# Reshaping a nanobody against a Tenacibaculum response regulator

The target is a response regulator transcription factor from Tenacibaculum, possibly just one domain of it.

Target sequence: MNDSIEAPIKVEEIVFRKENEERYKSLTCKEKEVFELVIKGNSTKQISEMLFIASNTVSTHRKRIKEKLELFSSSDWFKYAIAFEIPVF

Starting nanobody: DVQLVESGGGLVQPGGSLRLSCAASESVFRGNLMAWYRQGPGEQRELVAVIDPGSSPYYADSVKGRFTISRDNAKNMVYLLMSNLRPEDTAVYYCNRFAEDPWGQGTQVTVSS

Structure prediction before any mutation:
């Protein structure tokens, strides 16, 4: 008897992670730090202060993250955060 | 100039309710996931609730069952209905298109007896 009804969202998250792991892995360590701080709601100025780097350097990192992960909308940021288990809450 | 304007904050007693509003420009709002964040005294800004243009809302555990996020796509408005407020909900509340500049000035919510 087949009773395995899996949540479609969880399966899609696993598939998304597998299909996009190389893009996520292409982020530098600094880019990952910036990504996580952006997800938590920090402004460019706050990130600049927290990481002790210039604000325009933070902006460059944000642009690079968008390019590398192909973030076209705010929903795309959320998909990556959920699939790669980055704390949003 | 991109505009985000939060409003509706104020002083309420514990157990009270408030409805926050966020007016966003079309370029900030259209097609985007929208969110409410808050920042309490001496704390880092934290995500409170998220709402997708067509999907279910998501909430932090600390506010589940008490807060309701909603949106009006025709008016480019986002709302946060806060019920059964507690002193720990005291914060400046910000509306944002989920982790993107620009940020508004926020609206102060103070829960105090």
């Amino acid at each position: 008897m087949n009773d395995s009804i899996e949540a479609p969202i969880k399966v899609e998250e696993i598939v998304f992670r597998k299909e996009n792991e190389e893009r996520y892995k292409s982020l530098t360590c600094k880019e990952k730090e910036v990504f996580e701080l952006v997800i938590k709601g920090n402004s460019t100025k706050q990130i600049s202060e927290m990481l002790f780097i210039a604000s325009n350097t933070v902006s460059t990192h944000r642009k690079r993250i968008k390019e590398k992960l192909e973030l076209f909308s705010s929903s795309d940021w959320f998909k990556y955060a959920i699939a790669f288990e980055i704390p949003v809450f | 100039d991109v505009q985000l304007v939060e409003s509706g904050g104020g002083l309420v007693q514990p157990g009270g309710s408030l409805r926050l509003s966020c007016a966003a420009s079309e370029s900030v709002f259209r097609g985007n996931l929208m969110a409410w964040y808050r920042q309490g005294p001496g704390e880092q800004r934290e995500l409170v609730a998220v709402i997708d243009p067509g999907s279910s809302p998501y909430y932090a555990d600390s506010v589940k069952g008490r807060f309701t996020i909603s949106r009006d796509n025709a008016k480019n408005m986002v709302y946060l209905l806060m019920s059964n407020l507690r002193p720990e909900d005291t914060a400046v509340y910000y509306c944002n298109r989920f982790a993107e500049d620009p940020w508004g000035q926020g609206t102060q919510v103070t829960v105090s007896s």

Nothing here was measured: every structure and outcome is a computed prediction. Residues are numbered sequentially along each chain, without an antibody numbering scheme.

The nanobody starts with Leu33 (CDR1), Val50 and Tyr58 (CDR2) and Phe98 (CDR3) gathered around the target's helical Phe78. Its framework covers the target's loop residues Gly41, Val88 and Phe89, while CDR3 reaches Arg62 and Lys66. Each design is compared with the baseline, the best design up to that point. Substitutions are always in the nanobody.

## 1. Glutamate 100 to leucine

Glu100 in CDR3 forms a salt bridge with the target's Lys66 and a hydrogen bond with Trp77. With leucine, the modelled interface holds level, and the baseline stays. Leu100 rests against Ser74 and Trp77, so nonpolar contact may offset the lost polar bonds.

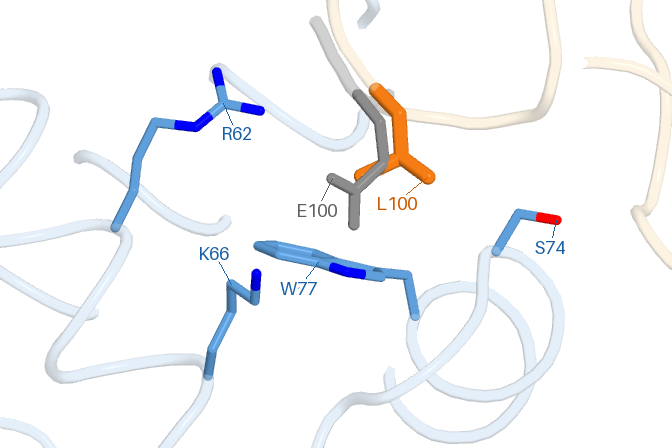
Glutamate 100 to leucine near Arg62, Lys66, Ser74 and Trp77, with the old side chain gray, the new one orange and target residues blue. In every panel, a dashed line is a polar contact in that particular model; the text goes by what most predictions agree on, which may be fewer bonds.

## 2. Tyrosine 58 to asparagine

Tyr58 in CDR2 lies against the target's Phe78 and Phe89. The substitution leaves the modelled interface about as it was and is not kept. Asn58 only grazes those rings, suggesting that the tyrosine's contact is dispensable.

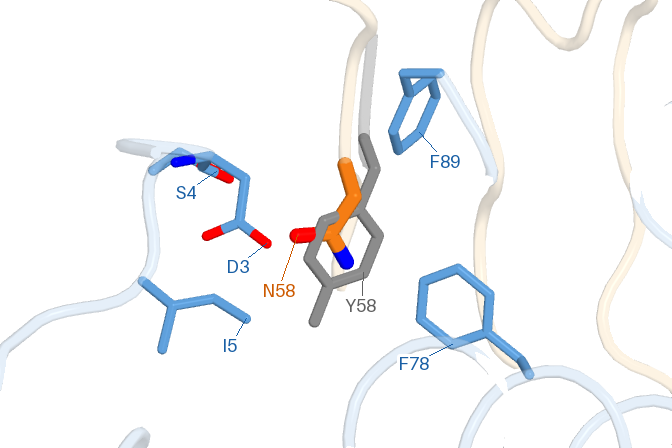
Tyrosine 58 to asparagine, with the target's Phe78 and Phe89.

## 3. Alanine 99 to glycine

Ala99 in CDR3 hydrogen-bonds through its backbone to the target's Arg62. The modelled interface improves, and Gly99 enters the baseline. That bond survives, while the nanobody's Asn32 and Tyr37 gain hydrogen bonds to the backbones of Ser74 and Ile39, respectively. Losing the methyl group may let the nanobody settle closer.

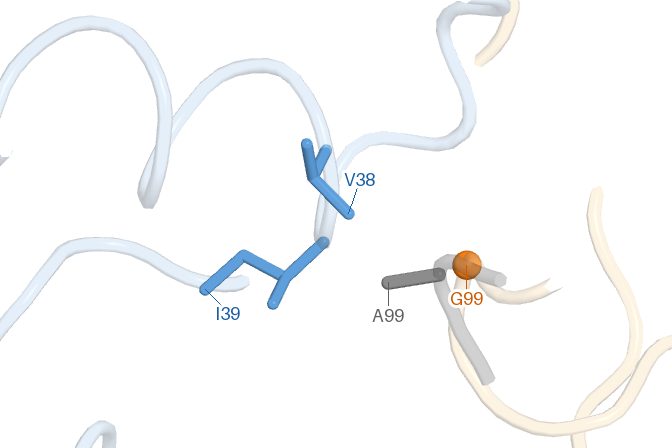
Alanine 99 to glycine, beside the target's Val38 and Ile39.

## 4. Leucine 33 to proline

Leu33 in CDR1 touches the target's Ser74, Ser75 and Phe78, and its backbone hydrogen-bonds to Ser74. Proline makes the modelled interface deteriorate and is dropped. The backbone bond and Phe78 contact vanish, as do neighbouring Asn32's bonds to Ser74. Proline's rigid ring and missing amide hydrogen are likely causes.

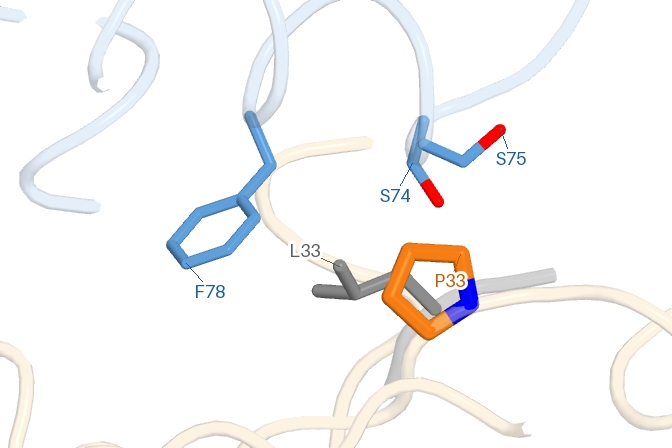
Leucine 33 to proline, with the target's Ser74, Ser75 and Phe78.

## 5. Leucine 33 to alanine

The same leucine, against Ser74, Ser75 and Phe78, now becomes alanine. The modelled interface is essentially unchanged, so the baseline stands. Ala33 keeps the backbone bond but touches only Ser74. In apparent compensation, the nanobody's Asp52 reaches Ser75 and Phe78, and Tyr58 reaches Ile82.

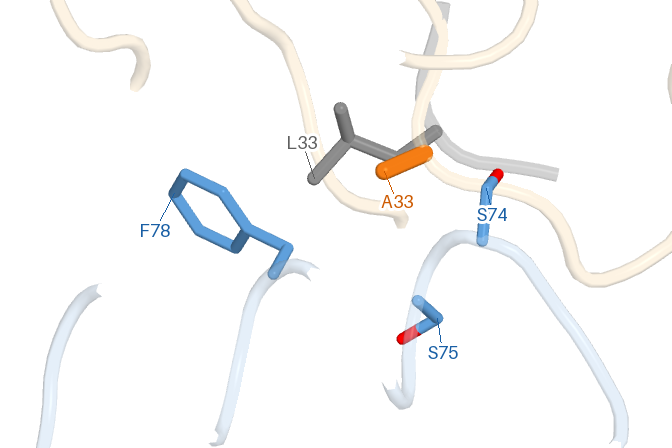
Leucine 33 to alanine, with the target's Ser74, Ser75 and Phe78.

## 6. Glutamate 100 to arginine

In the current baseline, Glu100 forms salt bridges with the target's Arg62 and Lys66, and both touches and hydrogen-bonds to Trp77. With arginine, the modelled interface deteriorates sharply, and the design is discarded. No reliable binding arrangement emerges, plausibly because a long positive side chain is repelled by Arg62 and Lys66.

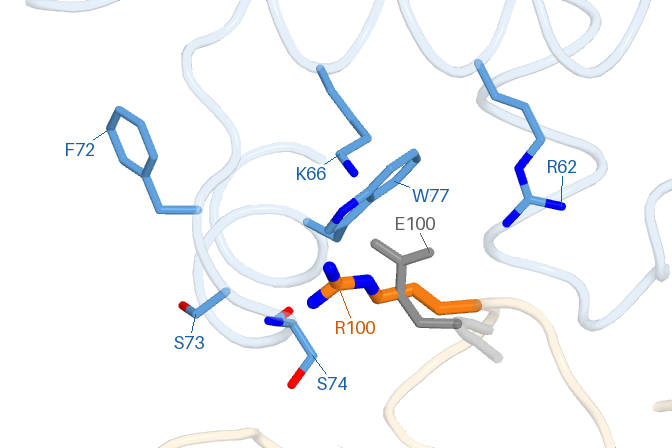
Glutamate 100 to arginine, among the target's Arg62, Lys66, Ser74 and Trp77.

## 7. Glutamate 100 to threonine

Threonine next replaces the glutamate that engages Arg62, Lys66 and Trp77. The modelled interface deteriorates, and Glu100 stays. Thr100 merely brushes Arg62, which pairs with the nanobody's Asp101 instead. Threonine seems too short to replace the salt bridges with leucine-like packing.

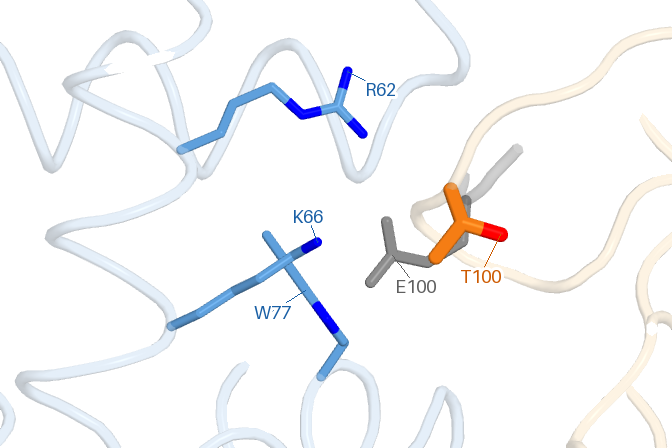
Glutamate 100 to threonine, with the target's Arg62, Lys66 and Trp77.

## 8. Glutamate 100 to phenylalanine

An aromatic ring takes the glutamate's place beside Arg62, Lys66 and Trp77. Here the modelled interface deteriorates, leaving the baseline as it was. Phe100 touches Ser74 and Trp77, as leucine did, but the nanobody's Asn32 loses its bonds to Ser74. The bulkier ring may crowd that site.

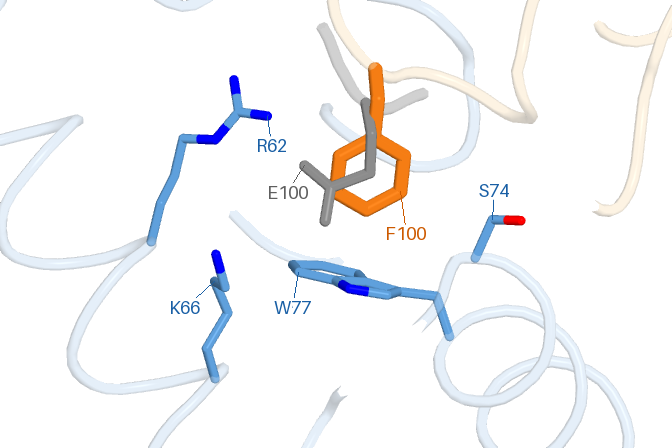
Phenylalanine in place of glutamate 100, near the target's Arg62, Lys66, Ser74 and Trp77.

## 9. Aspartate 101 to glutamate

Asp101 in CDR3 has no consistent target contact in this baseline. Lengthening it improves the modelled interface, and Glu101 is carried forward. It hydrogen-bonds to the backbone of the target's Thr44, probably thanks to the extra carbon's reach.

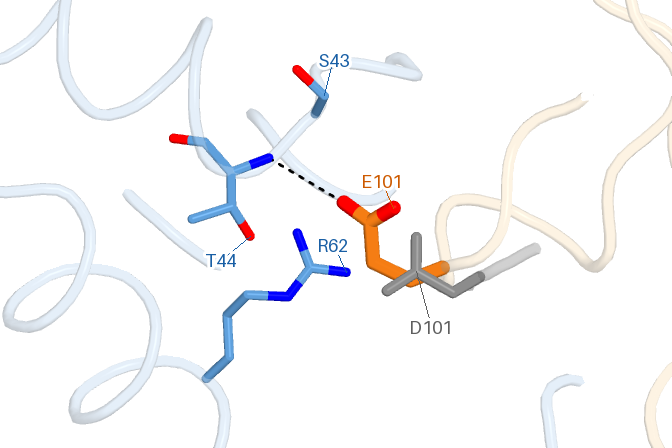
Aspartate 101 to glutamate, near the target's Ser43, Thr44 and Arg62.

## 10. Tyrosine 58 to arginine

Tyr58 still lies against the target's Phe78 and Phe89. With arginine, the modelled interface improves, making this the baseline. Arg58 touches the same rings, and the nanobody's Glu101 gains a hydrogen bond to Thr44. Arginine can interact favorably with aromatic faces, though the contacts do not clearly explain the gain.

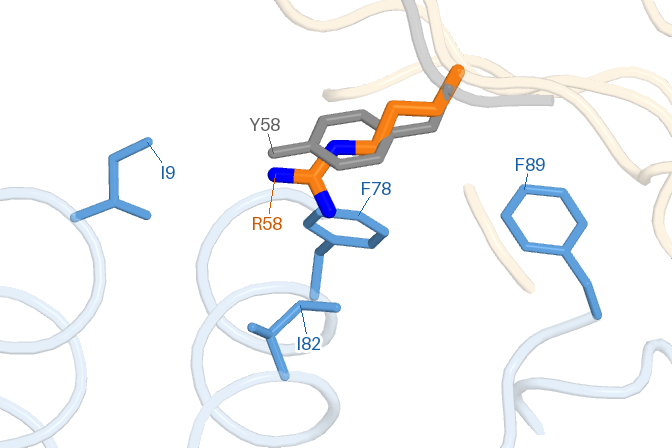
Tyrosine 58 to arginine, among the target's Ile9, Phe78, Ile82 and Phe89.

## 11. Glycine 99 to arginine

Gly99 contributes a backbone hydrogen bond to the target's Arg62. The modelled interface deteriorates badly with arginine, so glycine remains. Arg99 presses against Val38, Ile39 and Trp77, while framework Tyr37 and Arg45 lose their bonds to the backbones of Ile39 and Gly41. A large charged group in this nonpolar spot probably pries the surfaces apart.

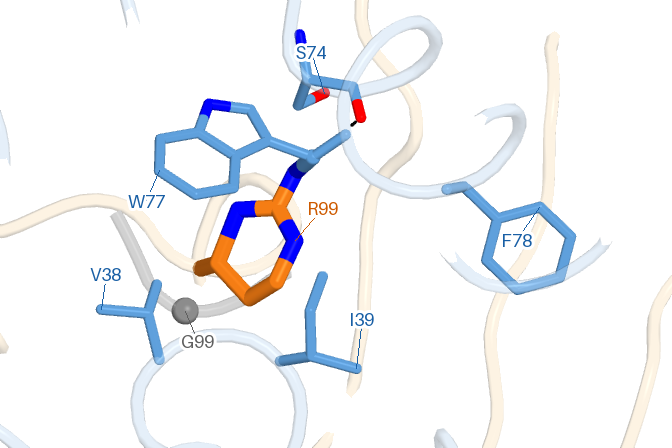
Glycine 99 to arginine, with the target's Val38, Ile39 and Trp77.

## 12. Leucine 33 to alanine and glutamate 100 to leucine

Leu33 contacts the target's Ser74, Ser75 and Phe78, while Glu100 engages Arg62, Lys66 and Trp77. Replacing both improves the modelled interface, and both substitutions join the baseline.

Ala33 keeps the backbone bond to Ser74 and touches Phe78, while Leu100 meets Ser74 and Trp77. The nanobody's Asp52 gains contact with Ser75 and Phru78's ring, and Arg58 forms a salt bridge with Glu13, although Gly99 loses its bond to Arg62. Each substitution was neutral alone on an earlier baseline, so neither can take the credit. The gain may depend on their pairing or on the intervening changes.

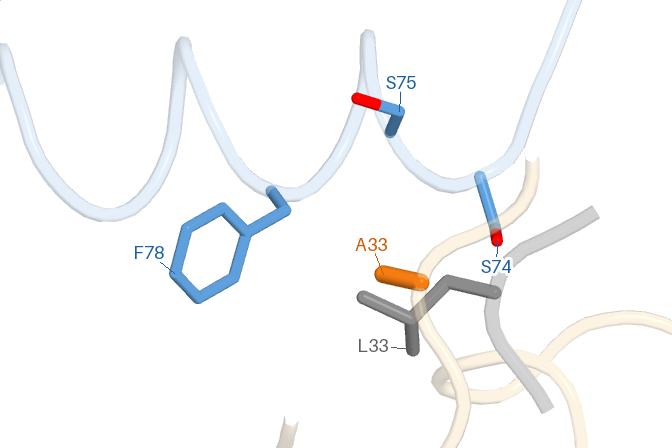
Leucine 33 to alanine, with the target's Ser74, Ser75 and Phe78.

## 13. Glycine 99 to arginine on the new baseline

Gly99 now sits in only faint contact with the target's Val38 and Ile39. Arginine causes a steep deterioration in the modelled interface and is set aside. It hydrogen-bonds to the backbones of Ile39, Lys40 and Val88, but the nanobody's Tyr37 loses Ile39, and Ala33 loses packing against Ser74. The new bonds apparently cannot repay the disturbed fit.

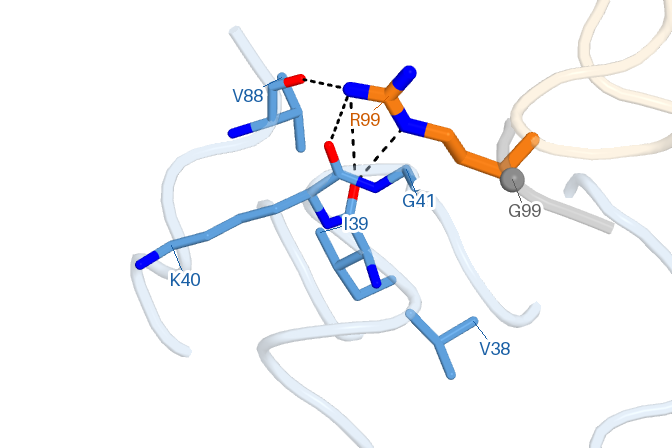
Glycine 99 to arginine, near the target's Ile39, Lys40, Gly41 and Val88.

## 14. Alanine 33 to methionine

Ala33 touches the target's Ser74 and Phe78, with a backbone bond to Ser74. The modelled interface deteriorates, and alanine is retained. Met33 adds contact with Ser75, but the nanobody's Asp52 loses Ser75 and Phe78, and Phe98 loses Ala81. Like leucine, methionine seems to occupy room that Asp52 could use.

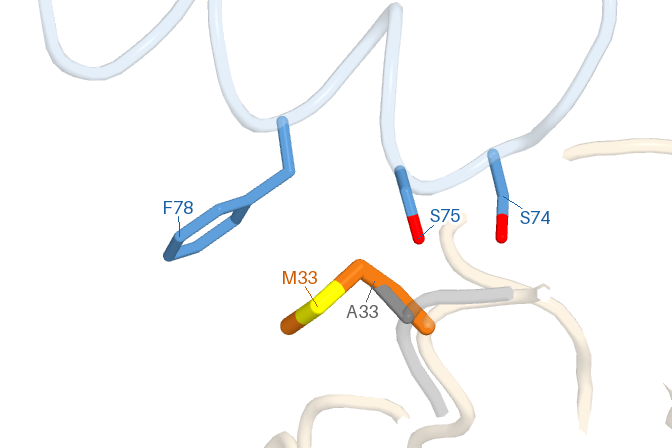
Alanine 33 to methionine, with the target's Ser74, Ser75 and Phe78.

## 15. Aspartate 52 to tyrosine and leucine 100 to phenylalanine

Asp52 in CDR2 hydrogen-bonds to the target's Ser75 and touches Phe78, while Leu100 meets Ser74 and Trp77. With both replaced, the modelled interface deteriorates severely, and neither substitution is kept. Tyr52 lies against Ser75, Phe78 and Lys79 without the hydrogen bond, and Phe100 retains leucine's partners. Added bulk may be responsible, but the two effects cannot be separated.

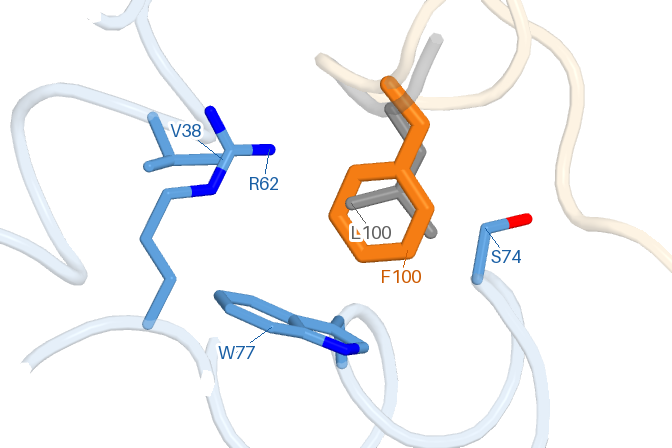
Leucine 100 to phenylalanine, near the target's Ser74 and Trp77.

## 16. Asparagine 32 to aspartate

Asn32 in CDR1 hydrogen-bonds to the backbone and side chain of the target's Ser74. Little changes in the modelled interface, and the baseline keeps asparagine. The similarly shaped Asp32 preserves those bonds, which probably explains the tolerance, and the nanobody's Gly31 gains a backbone bond to Ser73.

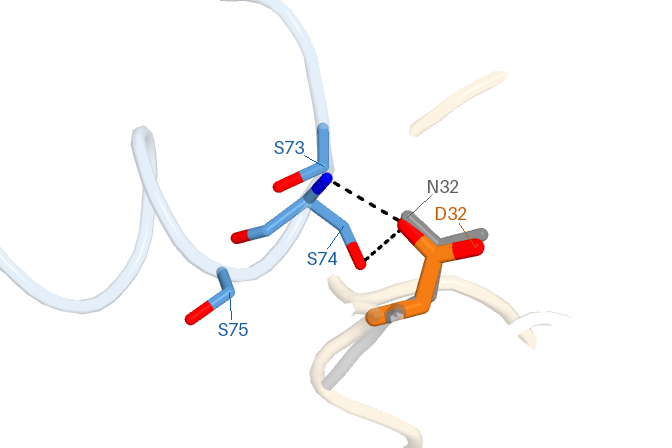
Asparagine 32 to aspartate, beside the target's Ser73, Ser74 and Ser75.

## 17. Valine 50 to threonine and arginine 58 to lysine

Val50 touches the target's Phe78. Arg58 contacts Phe78, Ile82 and Phe89 and forms a salt bridge with Glu13. The modelled interface neither gains nor loses appreciably, so the baseline stands. Thr50 and Lys58 keep the packing but not the salt bridge, suggesting that it is not essential in this combination.

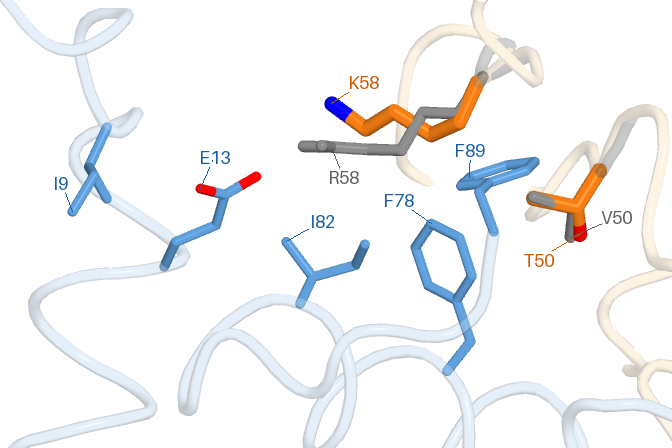
Valine 50 to threonine and arginine 58 to lysine, with the target's Glu13, Phe78, Ile82 and Phe89.

## What this target wants

Design 12 is the best overall, carrying Ala33, Arg58, Gly99, Leu100 and Glu101. Its modelled interface is greatly improved over the start and is predicted with confidence.

Final nanobody: DVQLVESGGGLVQPGGSLRLSCAASESVFRGNAMAWYRQGPGEQRELVAVIDPGSSPRYADSVKGRFTISRDNAKNMVYLLMSNLRPEDTAVYYCNRFGLEPWGQGTQVTVSS

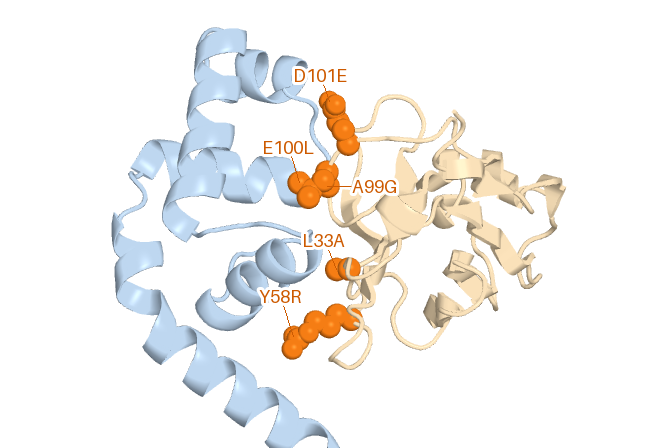
The final complex, with the target pale blue, the nanobody pale orange and side chains that differ from the start as orange spheres.

The predictions favor close coverage of the target's nonpolar surface. The nanobody's Phe98 spans Ile39, Trp77, Phe78 and Ala81, with Val50 also on Phe78, and framework Leu47 and Ala60 on Phe89. Polar anchors surround this patch: Asn32 and the Ala33 backbone bond to Ser74, Asp52 to Ser75, and Tyr37 and Arg45 to the backbones of Ile39 and Gly41. Several of these positions were never varied, so their importance is inferred from contacts.

Among the varied nanobody positions, the predictions favor glycine at 99, asparagine or aspartate at 32, and a long positive side chain at 58. Position 100 accepts glutamate or leucine, with leucine best when paired with a small alanine at 33. Glutamate is preferred to aspartate at 101, although its Thr44 bond is not evident in the final model.

The predictions disfavor arginine at 99 or 100, threonine or phenylalanine at 100, proline or methionine at 33, and aromatic rings at 52 and 100 together. Extra contacts from a larger side chain tend not to help when its neighbours lose their hold on the target.